Mutating a nanobody against Lokiarchaeota Pcc1

A helical glutamate, its charge set right beside a patch of phenylalanine, methionine and isoleucine side chains, marked the binding site on Pcc1, a protein annotated as a transcription factor from a Candidatus Lokiarchaeota archaeon. The binder was a nanobody of 115 residues.

Target sequence: MSEISNYTIESRVKFNFSTSKLCNLSYNSFSPEMRDLDTKRSKTTMEKRDNSLIFTIQATDITAFRASVNDLIMFGKIIDDCMEIINNP

Starting nanobody: QVQLVESGGALVQPGGSLRLSCAASGFTYPPITARWYRQAPGKEREWVAGMFLKINRPSYEDSVKGRFTISRDDARNTVYLQMNSLKPEDTAVYYCNVISDQQYWGQGTQVTVSS

Modelled complex:
């Protein structure tokens, strides 16, 4: 069982999308790959709610937190790709 | 129209290796994520491996880590799954899945690991 319950940093990042189509495309681009992000020192979860994706990072220290934030930055690049596809048919 | 064609499935002994290929064509938009799923008889389709293509970042389901490798060849628009140290529980139909403007699926290729 994970010991993430002793985390010292918790952060939530909410991505709001203008359409359900963009939200769904973004969600489908990340969904199974999210399970490969967890480490002993950091857990990142993603949930879809309405037209939003909510990421919760729980990390035991600042170094682990920074690594998980870098993953979210990567997801932003993927979301940009999704937006380009939808906005430039 | 988008086409995904899997190949490389075969009958192999435990401990053996196979390389699956997924040849992609007909995309108007660059693919975002390429994935392999598998489905054994009587079970739900499960994710095996994926790759964020723009950043060349692979991801794996825990049970295949260290044994399977996802890769790609941009010149051939092909994604591969190298499967080593195969086990009977790896027996399944393997499907290629690509996310672009929507989800696209191939028809699947049968992998059978049996003595």

All structures and all changes in binding were computed, and none was checked by experiment. Residues were numbered sequentially along each chain, without an antibody numbering scheme.

In the starting model, that glutamate, target E33, formed a salt bridge with binder R35 in CDR1. Binder F52 in CDR2 lay on the neighboring hydrophobic patch, and binder I32 in CDR1 rested against target D81, C82 and I85. From the framework, W47 covered target P32, E33 and R35, while the Y60 backbone and the K65 side chain engaged target D36. Each round mutated the best design so far, the incumbent, and was judged against it.

Round 1. I55D, in CDR2, left predicted binding about the same, and the starting design remained the incumbent. The isoleucine had leaned on target M74, which the aspartate only grazed. Binder K54 gained contact with target K77, while binder I32 lost it with D81. The hydrophobic contact at position 55 appeared dispensable, or else was offset by these shifts.

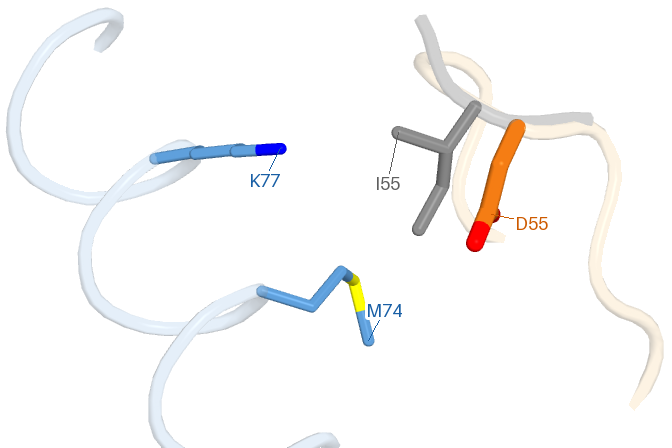
I55D near target M74 and K77, with the old side chain in gray, the new one in orange and target residues in blue. In every panel, a dashed line is a polar contact in that particular model; the text follows the consensus of the predictions, so the two can differ.

Round 2. S59F, in CDR2, was predicted to boost binding and became the incumbent. Serine had touched target E33 and D36; phenylalanine kept both and reached L37 and M74 as well. Covering those nonpolar side chains with a ring probably outweighed the accompanying loss of the salt bridge between binder R57 and target D71.

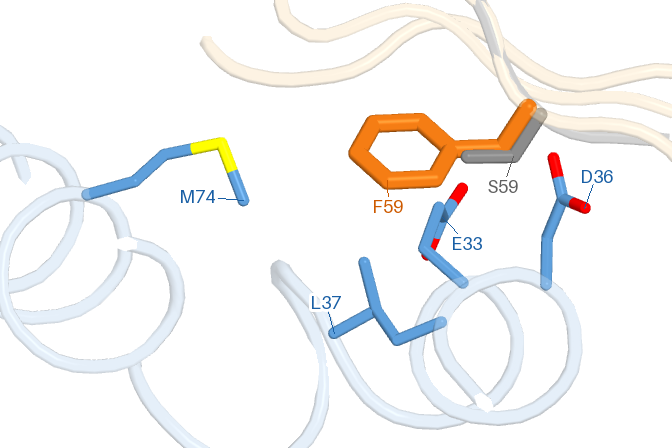
S59F with target E33, D36, L37 and M74.

Round 3. P58R, also in CDR2, ranked better and was carried forward with S59F. Proline and arginine alike only brushed target D36, so the contacts did not explain the gain. A freer backbone or a positive charge near an acidic surface might have contributed, but no new salt bridge appeared.

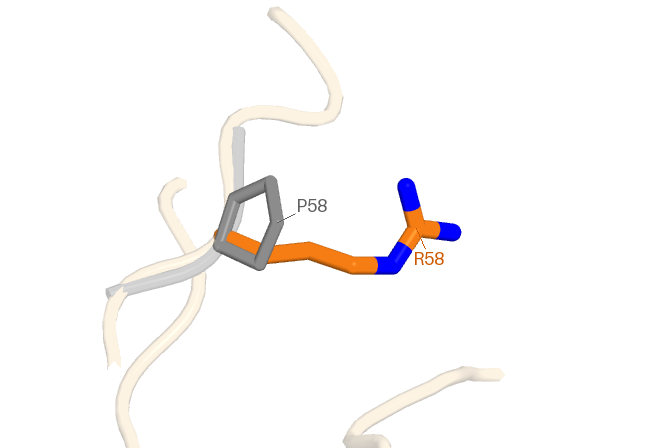
P58R, with no target residue near enough to be drawn.

Round 4. R35I, in CDR1, was predicted to impair binding severely and was dropped. The arginine had hydrogen-bonded to the backbone of target N28 and S29, lain against P32 and E33, and paired with the charge of E33. With isoleucine, the nanobody could not be placed reliably on the target. A short hydrocarbon side chain offers neither hydrogen bonds nor charge, which suggested that this polar network anchored the complex.

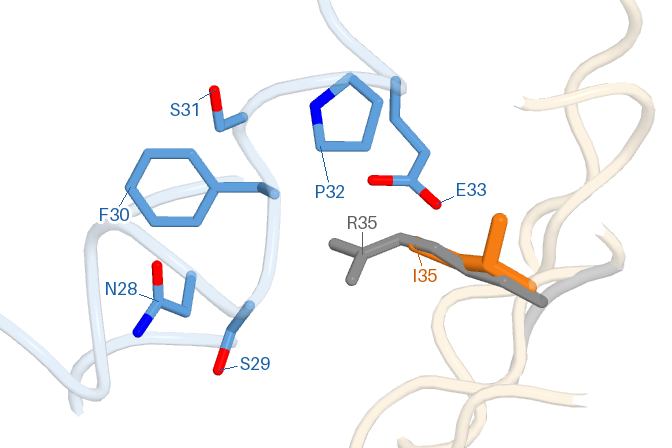
R35I, overlaid on the earlier design's pose, with target N28, S29, P32 and E33.

Round 5. With I32Y, in CDR1, predicted binding was far weaker, and the incumbent stood. Isoleucine had fitted against target D81, C82 and I85. Tyrosine hydrogen-bonded to the D81 backbone and still touched D81 and I85, but left C82. Binder T33 also lost its hydrogen bond to target S29, and binder F52 and R57 came away from M74. The bulky ring seemed to unsettle more than its new bond repaid.

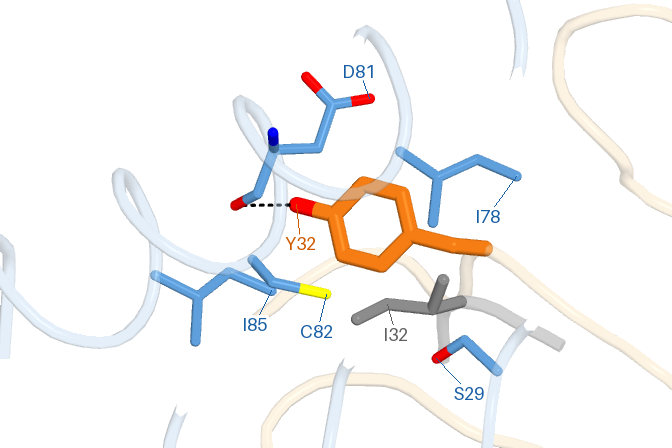
I32Y with target S29, D81, C82 and I85.

Round 6. Y29N/Q103E was predicted to improve binding, and both mutations joined the incumbent. In CDR1, binder Y29 had touched target I85 and P89, whereas asparagine kept only I85. In CDR3, Q103 had grazed target N28, and glutamate made no lasting contact. The thinner contacts offered no explanation for the gain, and neither mutation could be credited alone.

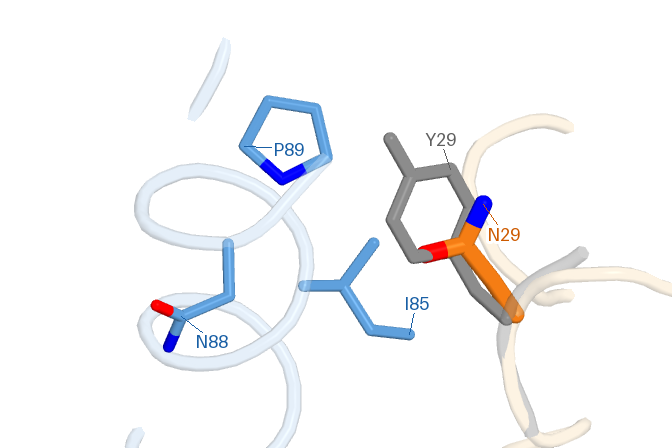
Y29N with target I85, N88 and P89.

Round 7. F52W, in CDR2, ranked worse and was not kept. Like phenylalanine, tryptophan covered target F30, E33, M74, F75 and I78, and it added a hydrogen bond to the S29 backbone. Its neighbors rearranged: binder T33 traded its own hydrogen bond to S29 for simple contact, F59 left target M74, and I99 left S29, although I32 reached target L25 and K54 settled against D81. The larger ring apparently suited the patch at some cost to the surrounding fit.

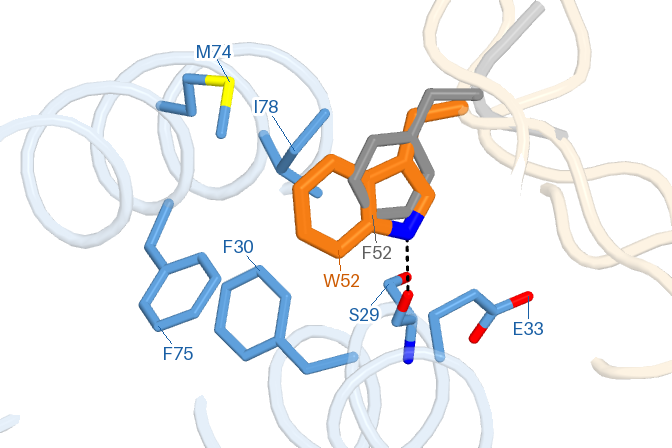
F52W with target S29, F30, E33, M74, F75 and I78.

Round 8. I32F was predicted to diminish binding sharply and was discarded. Phenylalanine retained the isoleucine's contacts with target D81, C82 and I85 and added I78. Binder K54 and I99 gained contact with target D81 and L25, respectively, but F59 lost M74. Since a ring without a hydroxyl fared as poorly as tyrosine, size or shape seemed a likelier problem than polarity.

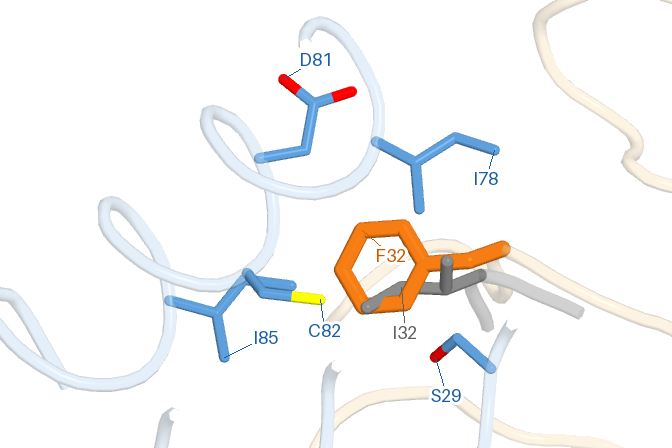
I32F with target I78, D81, C82 and I85.

Round 9. F52I ranked far worse, leaving the incumbent in place. Isoleucine still touched target F30, F75 and I78 but fell short of E33 and M74. Binder F59 lost target L37 and M74, and binder I32 lost D81. Hydrophobicity alone seemed insufficient here, with the breadth of a flat ring needed to span the patch.

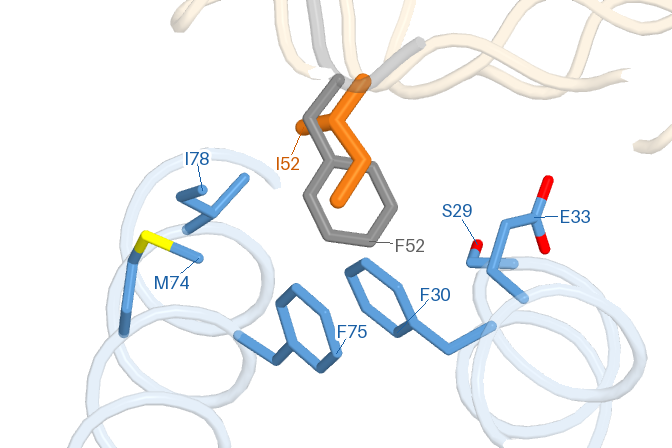
F52I with target F30, E33, M74, F75 and I78.

Round 10. For I32S/T33F, in CDR1, predicted binding was much weaker, and the pair was rejected. No dependable model of the complex emerged. Serine removed most of the side chain that had met target D81, C82 and I85, while phenylalanine replaced the small residue that had hydrogen-bonded to the target S29 backbone. Either change, or both, could have been responsible.

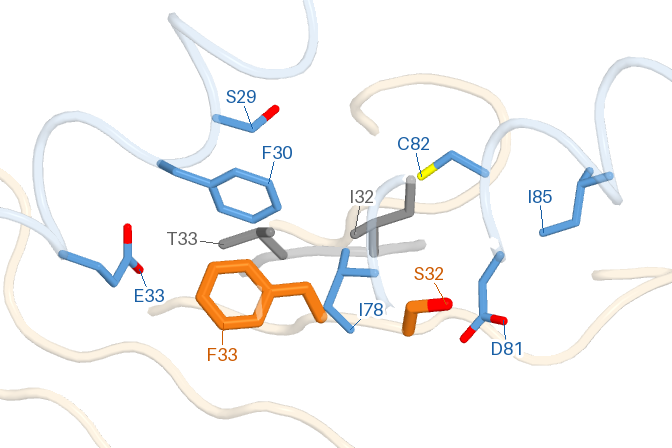
I32S/T33F with target S29, D81, C82 and I85.

Round 11. N29M, in CDR1, was predicted to impair binding greatly, so asparagine stayed. Both side chains touched target I85, and the contacts did not account for the drop. Offering that isoleucine a more hydrophobic partner brought no predicted benefit.

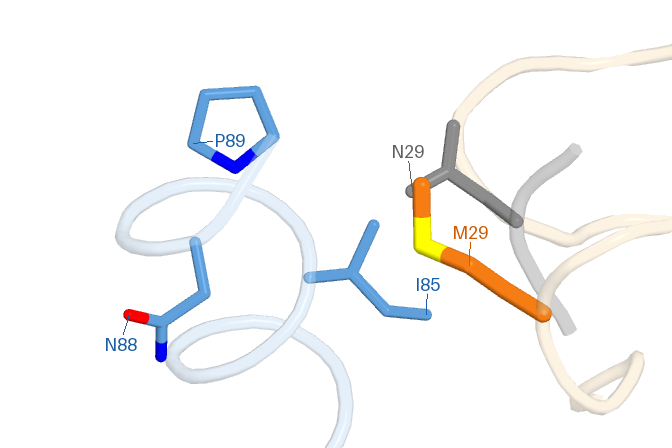
N29M with target I85, N88 and P89.

Round 12. G50D, in CDR2, ranked far worse and was set aside. Glycine had sat at the edge of contact with target E33, and aspartate instead brushed S31 and M34. Binder R35 lost its salt bridge to E33 and its close fit against P32 and E33. New contacts from binder K54, I55 and F59, to target D81, K77 and M34 respectively, did not compensate. An acid so near E33 probably crowded or repelled it, disrupting its pairing with the arginine.

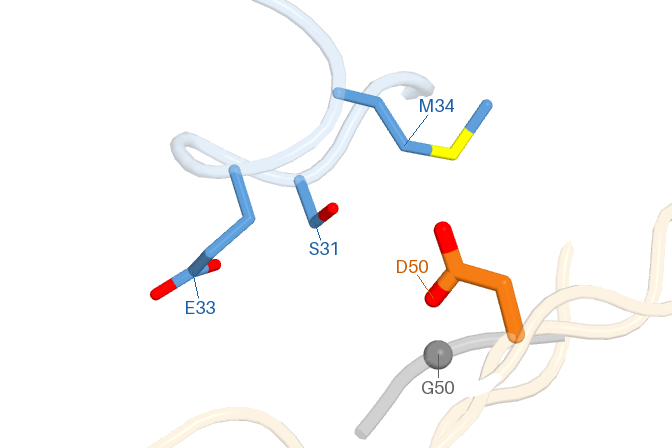
G50D with target S31, E33 and M34.

Round 13. F59S, which restored the original serine, was predicted to diminish binding greatly, and phenylalanine was retained. Serine kept target E33 and D36 but gave up L37 and M74, and binder F52 lost M74 too. This reversal supported the reading of round 2 and hinted that the two CDR2 rings steadied each other around the methionine.

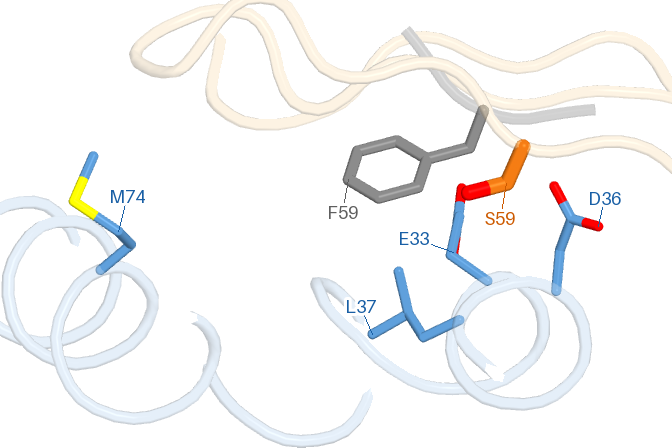
F59S with target E33, D36, L37 and M74.

Round 14. I32Y, now made on the incumbent carrying Y29N/Q103E, again ranked far worse and was dropped. This time tyrosine touched target I78 as well as D81, C82 and I85, and binder I99 reached L25. However, binder T33 once more lost its hydrogen bond to target S29, and F52 lost F30. As before, the ring appeared to gain contact by displacing its neighbors.

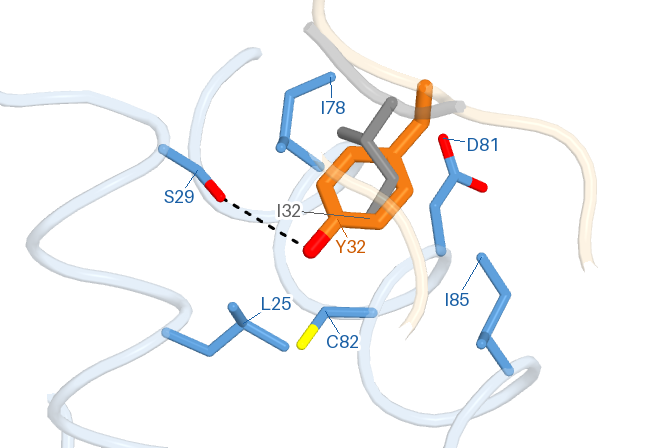
I32Y with target L25, S29, I78, D81, C82 and I85.

Round 15. Predicted binding was far weaker with F52D, which was not adopted. Of the surface phenylalanine had covered, aspartate touched only target I78, and its carboxylate sat near the like charge of target D81. Uncovering the hydrophobic patch and adding repulsion both plausibly contributed.

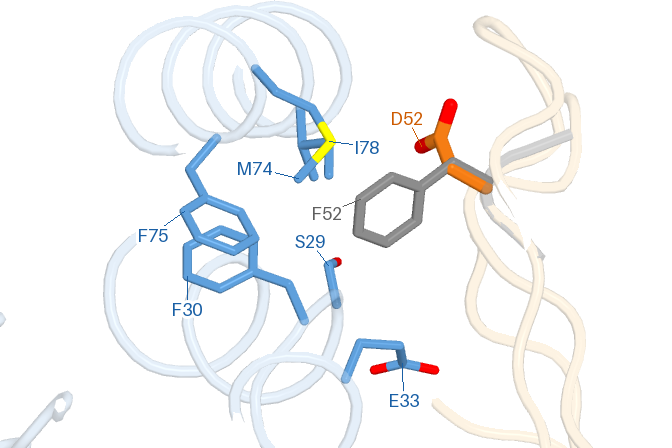
F52D with target F30, E33, M74, F75 and I78.

Round 16. I32Y/D101T was predicted to impair binding heavily, and neither mutation was kept. Tyrosine again added target I78 to the isoleucine's contacts. In CDR3, D101 had skimmed target L25 and I85, whereas threonine rested on I85. Binder R35 gained contact with target S29 and I99 with L25, but the hydrogen bond from binder T33 broke again. The result resembled I32Y alone, leaving the effect of D101T unknown.

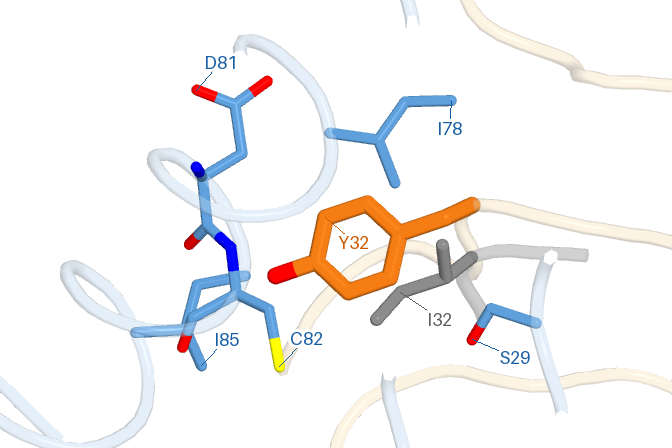
I32Y with target S29, I78, D81, C82 and I85.

Round 17. I99V/S100E, in CDR3, ranked worse, and the incumbent was unchanged. Isoleucine had touched target N28 and S29, while the shorter valine kept only S29. Serine and glutamate at position 100 both made marginal contact with target L25 and I85. The lost contact or a charge beside nonpolar residues might have been costly, but the two were not separated.

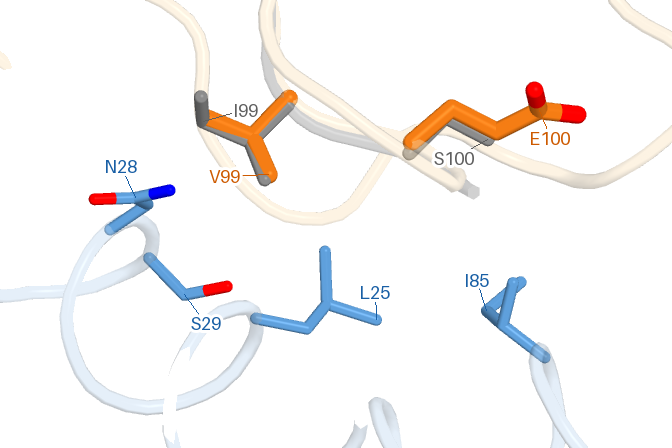
I99V/S100E with target L25, N28, S29 and I85.

Round 18. T33L, in CDR1, was predicted to diminish binding strongly and was rejected. Leucine lay against target S29 and E33 but lacked the threonine's hydrogen bond to the S29 backbone. Binder R35 lost its close fit against E33, and I99 lost S29. A larger nonpolar residue seemed to intrude on the polar network, in keeping with round 10, which had put phenylalanine here.

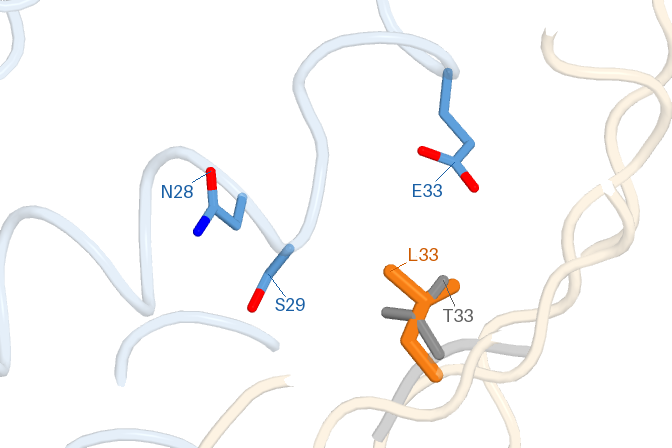
T33L with target N28, S29 and E33.

The best design overall was the incumbent from round 6, carrying Y29N/P58R/S59F/Q103E. It ranked far better than the starting nanobody, and its interface was predicted with confidence.

Final nanobody: QVQLVESGGALVQPGGSLRLSCAASGFTNPPITARWYRQAPGKEREWVAGMFLKINRRFYEDSVKGRFTISRDDARNTVYLQMNSLKPEDTAVYYCNVISDQEYWGQGTQVTVSS

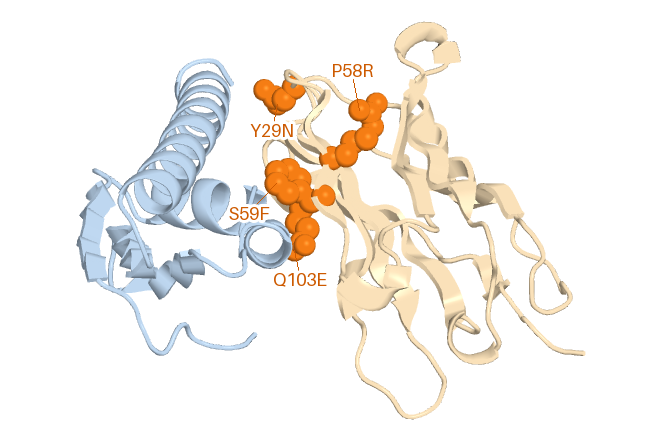
The final complex, with the target in pale blue, the binder in pale orange and the side chains that differ from the start as orange spheres.

The predictions favored a binder with a polar anchor beside a closely fitted hydrophobic face. The anchor was arginine at binder position 35, pairing with target E33 and bonding to the backbone of N28 and S29, supported by a small hydrogen-bonding threonine at 33 and a glycine at 50 that left room. Phenylalanine at binder position 52 best covered target F30, M74, F75 and I78, and another at 59 extended the cover to L37. The target surface at D81, C82 and I85 preferred a compact, branched isoleucine at binder position 32. Arginine at 58 and asparagine at 29 were also favored, for reasons the contacts did not reveal, while position 55 tolerated an acid. The contacts of binder W47, Y60 and K65, and the salt bridge from K54 to target D81, were present in the final model but were never tested by mutation.

The predictions argued against aromatic rings at binder position 32, nonpolar replacements at 33 or 35, acids at 50 or 52, and shrinking the rings at 52 or 59. They favored added bulk where it reached uncovered nonpolar surface while leaving the anchor intact.